Fitting an antibody to the sheet of an ABM domain

How does an antibody grip a β-sheet where arginines and acidic residues lie beside patches of hydrocarbon? Covering the greasy patches releases water, but covering a charge costs energy unless it finds a partner. The target posing this problem is an ABM domain-containing protein from Actinomycetes, and the binder is an antibody Fv.

Target: MIRIRGELVCADAAESDAVDHHLPEHAERTRAEPGCLAFEVVPTADPLVWRVDELFRDDDAVGAHRERMDGSAWARATAGIERRYAQVVTEAETG

Starting design: VH: QVQLVQSGAEVKKPGASVKVSCKAFGYTFTSYYIHWVRQAPGQGLEWVGWIIPNNGFTNYAQKFQGRVTMTRDTSISTAYMELSRLRSDDTAVYYCAREDLQTWGLDIWGQGTMVTVSS VL: DIQMTQSPSSVSASVGDRVTIACRASESISTFLNWYQQRPGKAPQLLIYAASTLQSGVPSRFSGSGSGTDFTLTINSLQPEDFATYYCQQLSFLNDTFGGGTKLEIK

Co-folded model of the target and the binder:
């Protein structure tokens, strides 16, 4: 299993509002992916920082998530937001 | 009061198995990961793995892969860790701990279960 | 796997001293590092998460800093109850490794 923990670090409230607005549909579609075992994006005490906690069956499941996310409303709305990972395992981005 | 209460100390012979229980009180058991961490006498903390109580998915440290099984019974809010083919260097205190989603910290720990493996 | 190295392995200090404990990761882990305190005969307790954020109820004399590979825990004005062993923990994709620990002895 692959557990990806990271942060969405918003530059301003507009970016954070975009996360909040698009998250419900993004989370629903992500949890519907066959290889997604768990998916959470939660606010922190900092209103500009969101914690991302993702669990995938394997590397192929991570790749499938990235392919589905590419070109999505989520990807477009959050494209400029800085993403920090717990470690660099692959070139795949999360979120 | 939020707490984790573990089963009592165990004495085992090499080659046996041990199953430690960890009962949760005062919070929604299925909303938090449960980790198992062990500590040999006079040594540091060693991560064994975690279980997701909601769905039963597990992740084990490579060292324990094939010897450890983590389970849960959500009807009694209890997590279990079973370690098989015990050897003397498995002698340790075994802790269960709850992971908080917002901090990823182990914010509540059980009291520990001493497992002694001796011939 | 990410290797965590704590230093020193032990330190002796007096009440009122400032003590600094170091933790080094073999690969960058951004700010995804926790600190724990374990008093003799007790279970560990979470002190700091996200490298620098104090857990609720932790005295302000504790502070954490660092990002990437180098992290420190600082205790300003050491108190008798701070006699304990301190562990860092990293959060990786595959496992959550602890450092080897730093034993803080008063005096």
């Amino acid at each position: 299993m692959i557990r990806i923990r990271g942060e969405l670090v918003c530059a301003d409230a507009a970016e954070s509002d975009a996360v909040d607005h698009h998250l419900p549909e993004h989370a629903e579609r992500t949890r519907a992916e066959p290889g997604c075992l768990a998916f959470e994006v939660v606010p922190t005490a900092d209103p500009l920082v969101w914690r991302v906690d993702e669990l995938f069956r394997d590397d192929d499941a991570v790749g499938a998530h990235r392919e589905r996310m590419d070109g999505s409303a989520w990807a477009r709305a959050t494209a400029g937001i800085e993403r920090r990972y717990a470690q660099v395992v692959t070139e795949a981005e999360t979120g | 009061q939020v707490q984790l209460v573990q089963s009592g100390a165990e004495v085992k012979k090499p080659g046996a198995s041990v199953k430690v229980s960890c009962k949760a009180f005062g919070y929604t058991f299925t909303s938090y990961y449960i980790h198992w961490v062990r500590q040999a006498p006079g040594q540091g903390l060693e991560w064994v793995g975690w279980i997701i109580p909601n769905n039963g998915f597990t992740n084990y440290a490579q060292k324990f892969q094939g010897r450890v099984t983590m389970t849960r019974d959500t009807s009694i809010s209890t997590a279990y860790m079973e370690l098989s083919r015990l050897r003397s260097d498995d002698t340790a205190v075994y802790y269960c701990a709850r992971e908080d989603l917002q901090t990823w910290g182990l914010d509540i720990w059980g009291q520990g279960t001493m497992v002694t493996v001796s011939s | 796997d990410i290797q965590m190295t704590q230093s020193p392995s032990s330190v002796s200090a007096s009440v009122g001293d400032r003590v600094t404990i170091a933790c080094r990761a073999s690969e960058s882990i951004s700010t995804f590092l926790n600190w724990y305190q374990q008093r003799p005969g007790k279970a560990p307790q979470l002190l700091i998460y996200a490298a620098s954020t104090l857990q609720s109820g932790v005295p302000s004399r504790f502070s954490g800093s660092g990002s990437g590979t180098d992290f420190t825990l600082t205790i300003n004005s050491l108190q008798p109850e701070d006699f304990a062993t301190y562990y860092c923990q990293q959060l990786s994709f595959l496992n959550d490794t602890f450092g080897g620990g730093t034993k803080l002895e008063i005096k």

All structures and binding outcomes here are computed rather than measured, so they may be mistaken. Binder residues are marked HC (heavy chain) or LC (light chain), and unmarked residues are the target's. Numbering runs sequentially along each chain. Every round edits the incumbent, the best design so far.

1. Q: What follows from HC Thr103→Glu with LC Phe32→Gln? The threonine grazes Arg51, while the phenylalanine lies against Gly6, Glu7, Arg84, Tyr85 and Ala86. A: Predicted affinity is far lower, and the starting design stays. No reliable pose emerges, so losing the ring's broad contact is only a plausible cause.

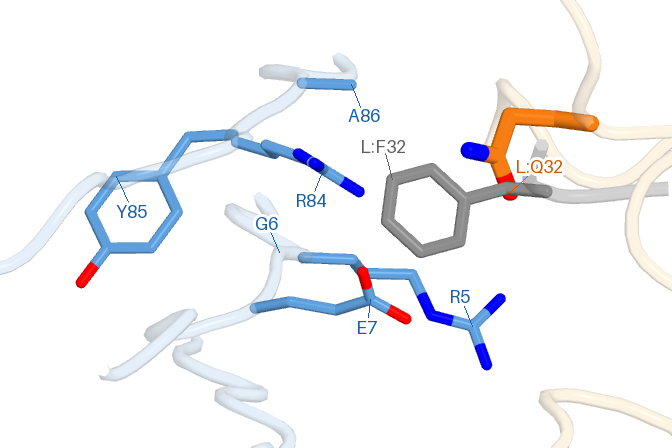
LC Phe32→Gln near Gly6, Glu7 and Ala86, with the old side chain gray, the new one orange and target residues blue. Dashes in these pictures mark polar contacts in a single prediction; the description keeps to bonds found in a majority of the models.

2. Q: How do HC Gln102→Tyr and HC Trp104→Tyr fare? The glutamine's backbone hydrogen-bonds to Arg51. The tryptophan covers Arg5, Gly6, Arg51, Val52 and Asp53, hydrogen-bonding to the last. A: The pair is dropped, with much lower predicted affinity. Its placement is uncertain, but tyrosine may be too small to replace the indole.

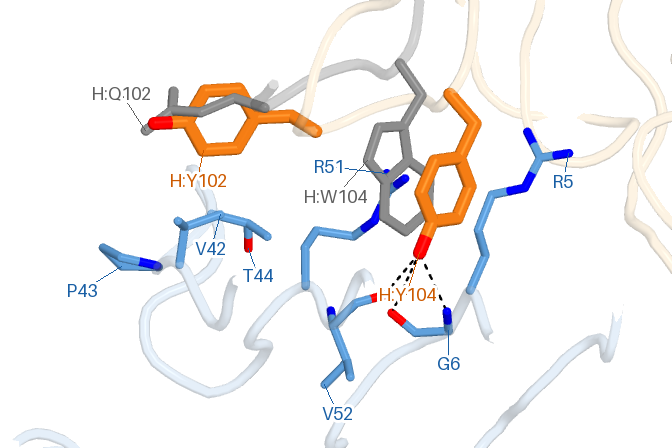
HC Gln102→Tyr and HC Trp104→Tyr near Arg5, Pro43 and Arg51.

3. Q: What if HC Gln102→Tyr, beside Arg51, comes with HC Trp104→Pro, replacing the indole over Arg5 and Asp53? A: Predicted affinity is again far lower, and the incumbent holds. Contacts cannot be assigned, though proline offers no aromatic face and could distort the loop.

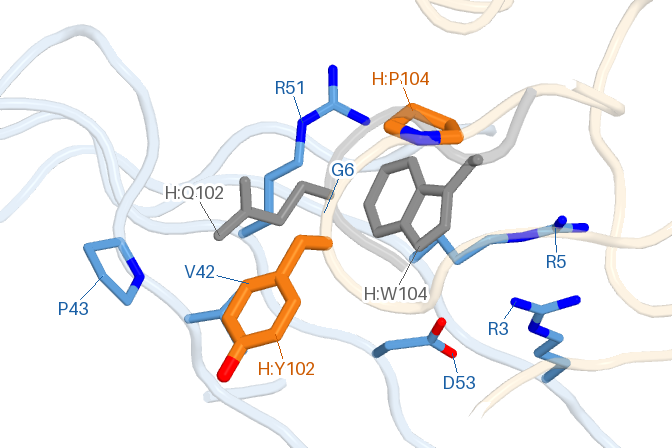
HC Gln102→Tyr and HC Trp104→Pro, laid onto the incumbent's pose near Arg5, Arg51 and Asp53.

4. Q: What about HC Phe57→Arg with HC Leu101→Ile? The ring rests on Met1 and Leu37, and the leucine brushes Val42 and Asp53. A: Predicted affinity is lower, so neither is kept. There is no dependable structure, but a charged group seems a poor match for the ring's hydrophobic partners.

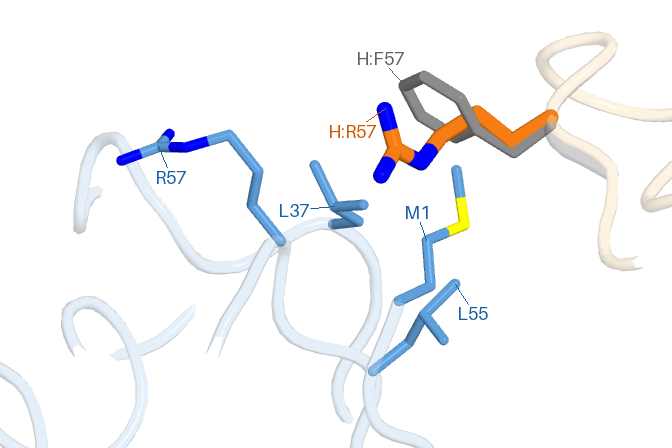
HC Phe57→Arg, laid onto the incumbent's pose near Met1, Leu37 and the target's Arg57.

5. Q: Where do HC Trp104→Glu and LC Leu91→Glu lead? The tryptophan spans Arg5, Arg51 and Asp53, while the leucine just reaches Arg5 and Ala86. A: To far lower predicted affinity, and both are discarded. The pose is unresolved. Despite the nearby arginines, glutamate in place of the indole would sacrifice surface and might repel Asp53.

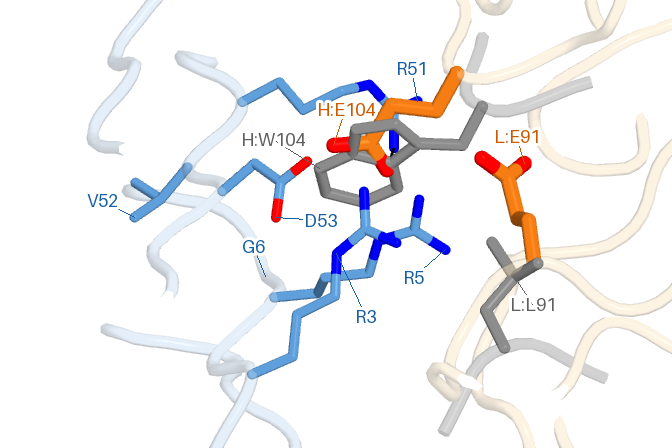
HC Trp104→Glu and LC Leu91→Glu near Arg5, Arg51 and Asp53.

6. Q: What happens with HC Tyr33→Leu and HC Trp104→Tyr? The first ring leans on Arg3, the second on the patch around Arg51. A: Predicted affinity is much lower, leaving the incumbent in place. Both side chains shrink, but without a trustworthy pose their effects remain unclear.

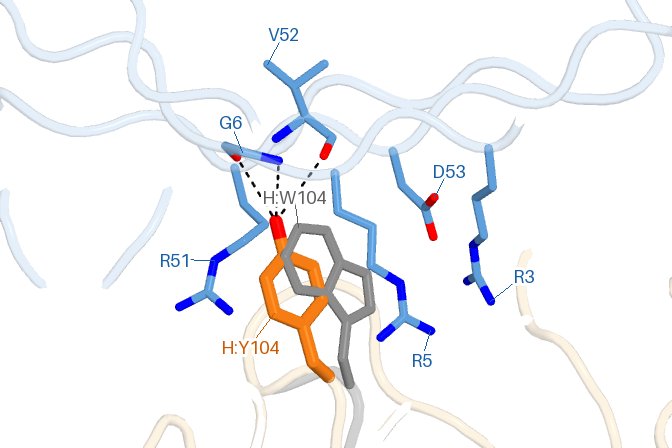
HC Trp104→Tyr near Arg5, Arg51 and Asp53.

7. Q: How about HC Gln102→Ile and LC Ser92→Gly? The old residues hydrogen-bond through their backbones to Arg51 and Arg5, respectively. A: Predicted affinity is essentially unchanged, and the incumbent stays. Both bonds survive, probably explaining the tolerance, since neither requires a particular side chain. New contacts, including the isoleucine against Thr44, bring no evident benefit.

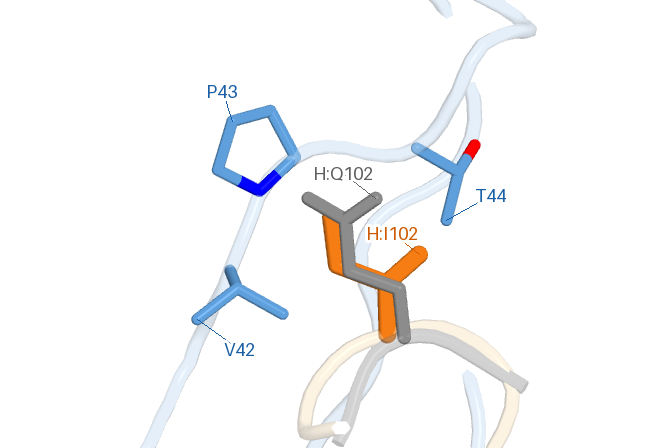
HC Gln102→Ile near Val42, Pro43 and Thr44.

8. Q: What do LC Ser28→Tyr and LC Ala50→Tyr do? The serine skims Ala86 and Gln87, and the alanine skims Arg51. A: They give far lower predicted affinity and are set aside. No convincing pose results; perhaps one of these positions lacks room for a ring.

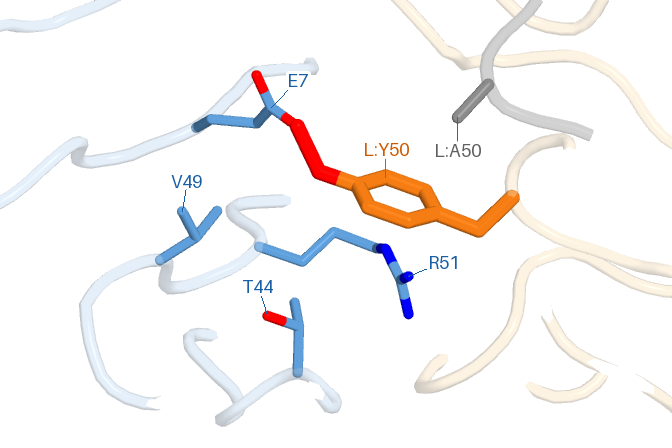
LC Ala50→Tyr near Glu7, Val49 and Arg51.

9. Q: What comes of HC Tyr33→Phe and HC Trp104→Phe, changing the rings on Arg3 and on the Arg5, Arg51 and Asp53 patch? A: The incumbent stands, as predicted affinity is far lower. The geometry is uncertain. Both edits remove a hydrogen-bond donor, but the earlier tryptophan replacements cast suspicion on losing the indole.

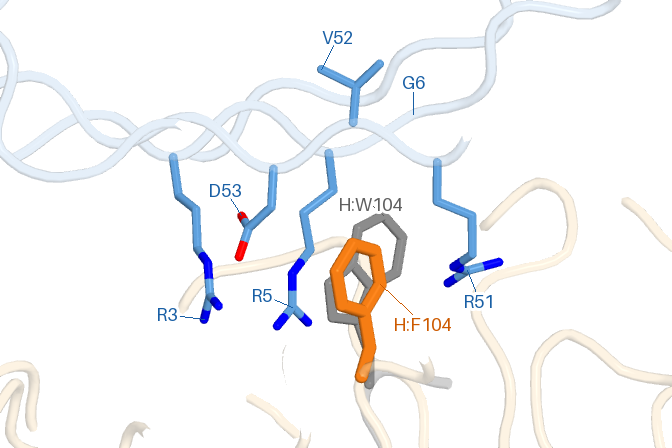
HC Trp104→Phe near Arg5, Arg51 and Asp53.

10. Q: And HC Trp104→His with LC Leu91→Asp? The tryptophan hydrogen-bonds to Asp53 amid its packing, and the leucine grazes Arg5 and Ala86. A: Predicted affinity is much lower, and the pair is dropped. No pose is secure. Histidine can donate a hydrogen bond but may cover too little of the sheet.

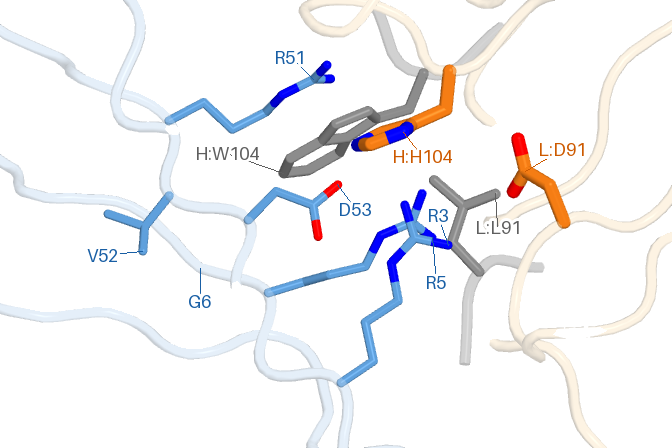
HC Trp104→His and LC Leu91→Asp near Arg5, Arg51 and Asp53.

11. Q: What if LC Leu91→Asp accompanies LC Ser92→Ala? The leucine lightly touches Arg5, to which the serine's backbone hydrogen-bonds. A: Predicted affinity is higher, making this the incumbent. The aspartate forms a salt bridge and a backbone hydrogen bond with Arg5, a likely source of the gain, while the alanine makes only glancing contacts. HC Tyr33 shifts onto Ala38 and hydrogen-bonds to Arg3, which loses its salt bridge with HC Glu99. Round 10's loss now looks attributable to the histidine.

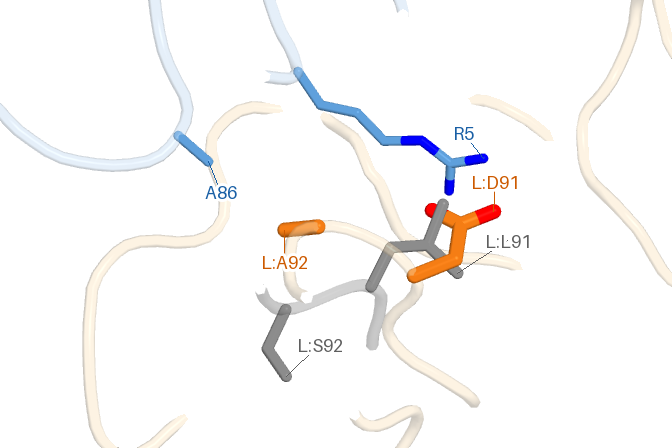
LC Leu91→Asp and LC Ser92→Ala near Arg5 and Ala86, with the old binder laid onto the new pose.

12. Q: How do HC Leu101→Lys and HC Thr103→Ser compare? The leucine brushes Glu40 and Val42, and the threonine's backbone now bonds to Arg51. A: With higher predicted affinity, both carry forward. The lysine lies along Glu40 and forms a salt bridge, plausibly the main benefit. The serine keeps the backbone bond, while LC Asp91 loses its salt bridge.

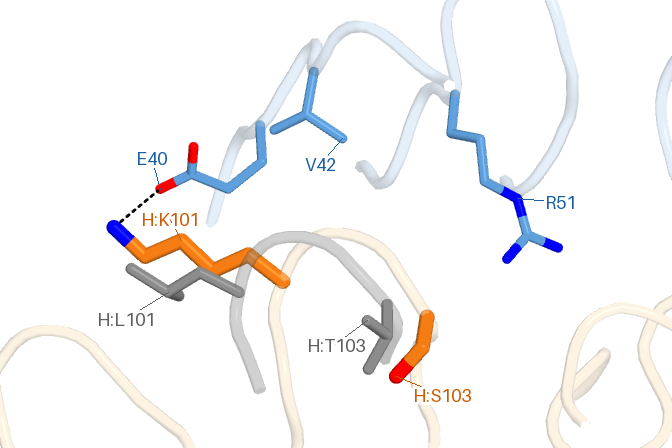
HC Leu101→Lys and HC Thr103→Ser near Glu40, Val42 and Arg51.

13. Q: What is the effect of HC Tyr33→Leu and HC Phe57→Asn, where the rings sit on Ala38 and Leu37? A: Predicted affinity is lower, and the incumbent remains. The leucine only grazes Arg3 and the asparagine Leu37, suggesting that useful hydrophobic packing is lost.

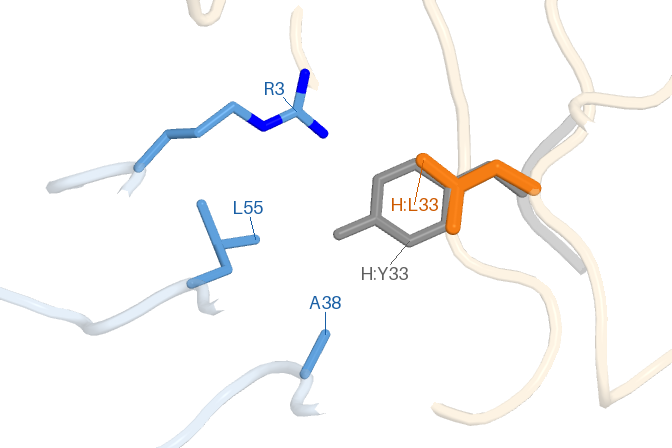
HC Tyr33→Leu near Arg3, Ala38 and Leu55.

14. Q: What about HC Tyr33→Phe with LC Asp91→Thr? The tyrosine rests on Ala38, and the aspartate's backbone bonds to Arg5. A: This becomes the incumbent, with higher predicted affinity. Both contacts persist, so they do not explain the gain. Shedding a hydroxyl and a charge that lack steady target partners may make burial cheaper.

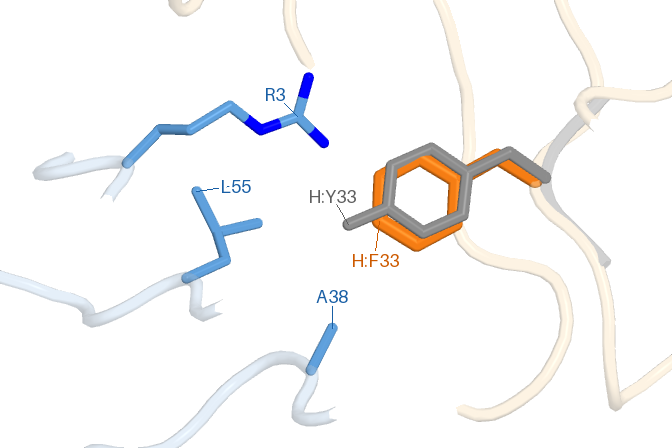
HC Tyr33→Phe near Arg3, Ala38 and Leu55.

15. Q: Where do HC Asn55→Val and LC Phe32→Thr take the design? The asparagine hydrogen-bonds to Leu37's backbone, and the ring covers Gly6, Glu7, Arg51 and Ala86. A: Predicted affinity is far lower, and neither stays. Both replacements scarcely reach the target. New packing by HC Phe57 and LC Ser30 apparently cannot repay the lost bond and ring.

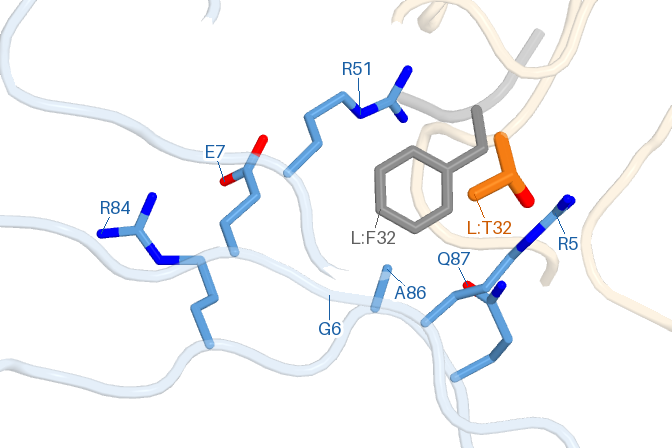
LC Phe32→Thr near Gly6, Glu7, Arg51 and Ala86.

16. Q: What follows from HC Ser103→Thr and LC Leu94→Trp? The serine's backbone bonds to Arg51, and the leucine meets Met1. A: Much lower predicted affinity rules the pair out. The threonine keeps the bond, but the tryptophan settles on Arg3, which regains its bridge with HC Glu99, and LC Phe32 leaves Arg51. The added bulk may be shifting the interface.

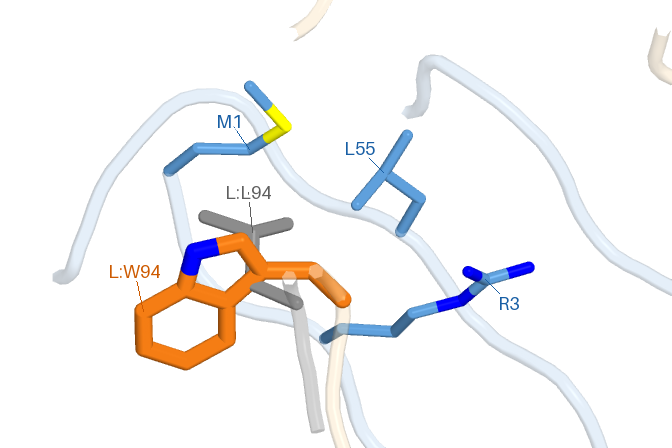
LC Leu94→Trp near Met1, Arg3 and Leu55.

17. Q: How do HC Phe33→Asn and HC Ile52→Val fare, replacing the partners of Ala38 and Leu37? A: Predicted affinity is far lower, and the incumbent holds. Neither smaller residue maintains contact, and HC Trp50 loses Met1. Lost packing probably outweighs the new polar links from LC Phe93 and LC Asp96 to Arg3.

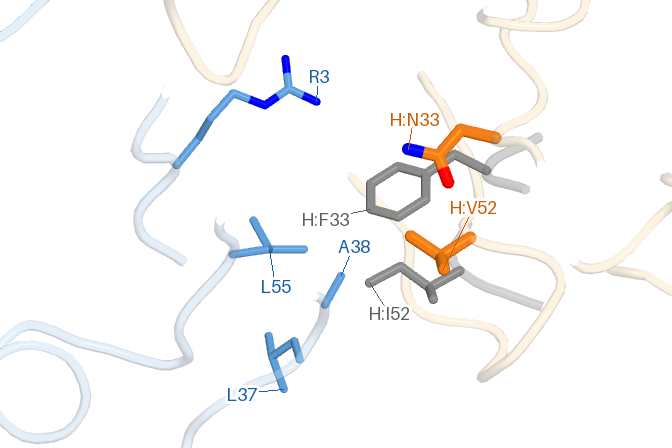
HC Phe33→Asn and HC Ile52→Val near Arg3, Leu37 and Ala38.

18. Q: What do HC Lys101→Leu and HC Trp104→Phe do? The lysine pairs with Glu40, and the tryptophan lies on Arg5, Arg51 and Asp53. A: Predicted affinity is much lower, so both are discarded. The replacements touch the same residues, but the salt bridge disappears, as do the HC Ser103 bond to Arg51 and LC Phe32's contact with Glu7. The missing charge and smaller ring may both contribute.

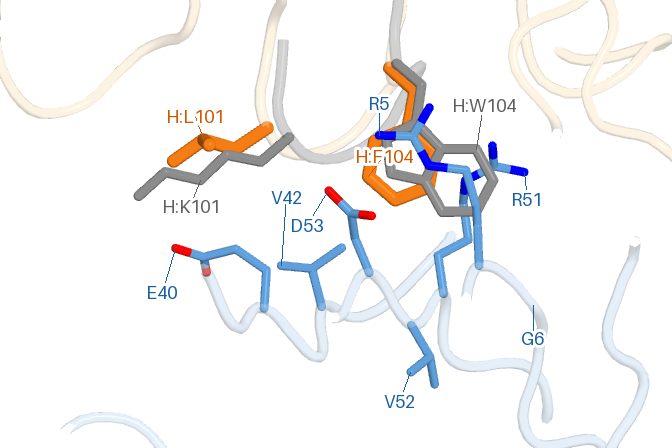
HC Lys101→Leu and HC Trp104→Phe near Arg5, Glu40, Arg51 and Asp53.

The best design overall comes from round 14, with a confidently modelled interface and far higher predicted affinity than the start. It carries HC Tyr33→Phe, HC Leu101→Lys, HC Thr103→Ser, LC Leu91→Thr and LC Ser92→Ala.

Final design: VH: QVQLVQSGAEVKKPGASVKVSCKAFGYTFTSYFIHWVRQAPGQGLEWVGWIIPNNGFTNYAQKFQGRVTMTRDTSISTAYMELSRLRSDDTAVYYCAREDKQSWGLDIWGQGTMVTVSS VL: DIQMTQSPSSVSASVGDRVTIACRASESISTFLNWYQQRPGKAPQLLIYAASTLQSGVPSRFSGSGSGTDFTLTINSLQPEDFATYYCQQTAFLNDTFGGGTKLEIK

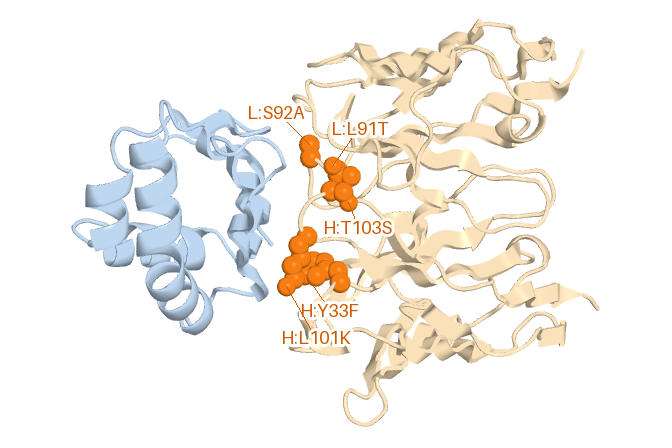
The final complex, with the target pale blue, the binder pale orange and side chains that differ from the start as orange spheres.

Against this target, the predictions favor broad aromatic faces over the charged strands: HC Trp104 on Arg5, Arg51 and Asp53, and LC Phe32 on Gly6, Glu7, Arg51 and Ala86. Every variant replacing either has far lower predicted affinity, although each also carries a second edit. Around Met1, Leu37, Ala38 and Leu55, they favor substantial hydrophobic side chains, supplied by HC Phe33, HC Trp50, HC Ile52, HC Phe57 and LC Leu94.

The favored polar contacts are a positive charge at HC 101 facing Glu40, HC Asn55 bonded to Leu37's backbone, and backbone hydrogen bonds from HC 102 and HC 103 to Arg51 and from LC 91 to Arg5. Small, neutral polar residues appear to suit HC 103 and LC 91, so a nearby arginine need not call for an acid. The predictions argue against shrinking the central rings, putting small or polar residues on the hydrophobic patch, and adding bulky rings at LC 94 or at LC 28 and LC 50 together.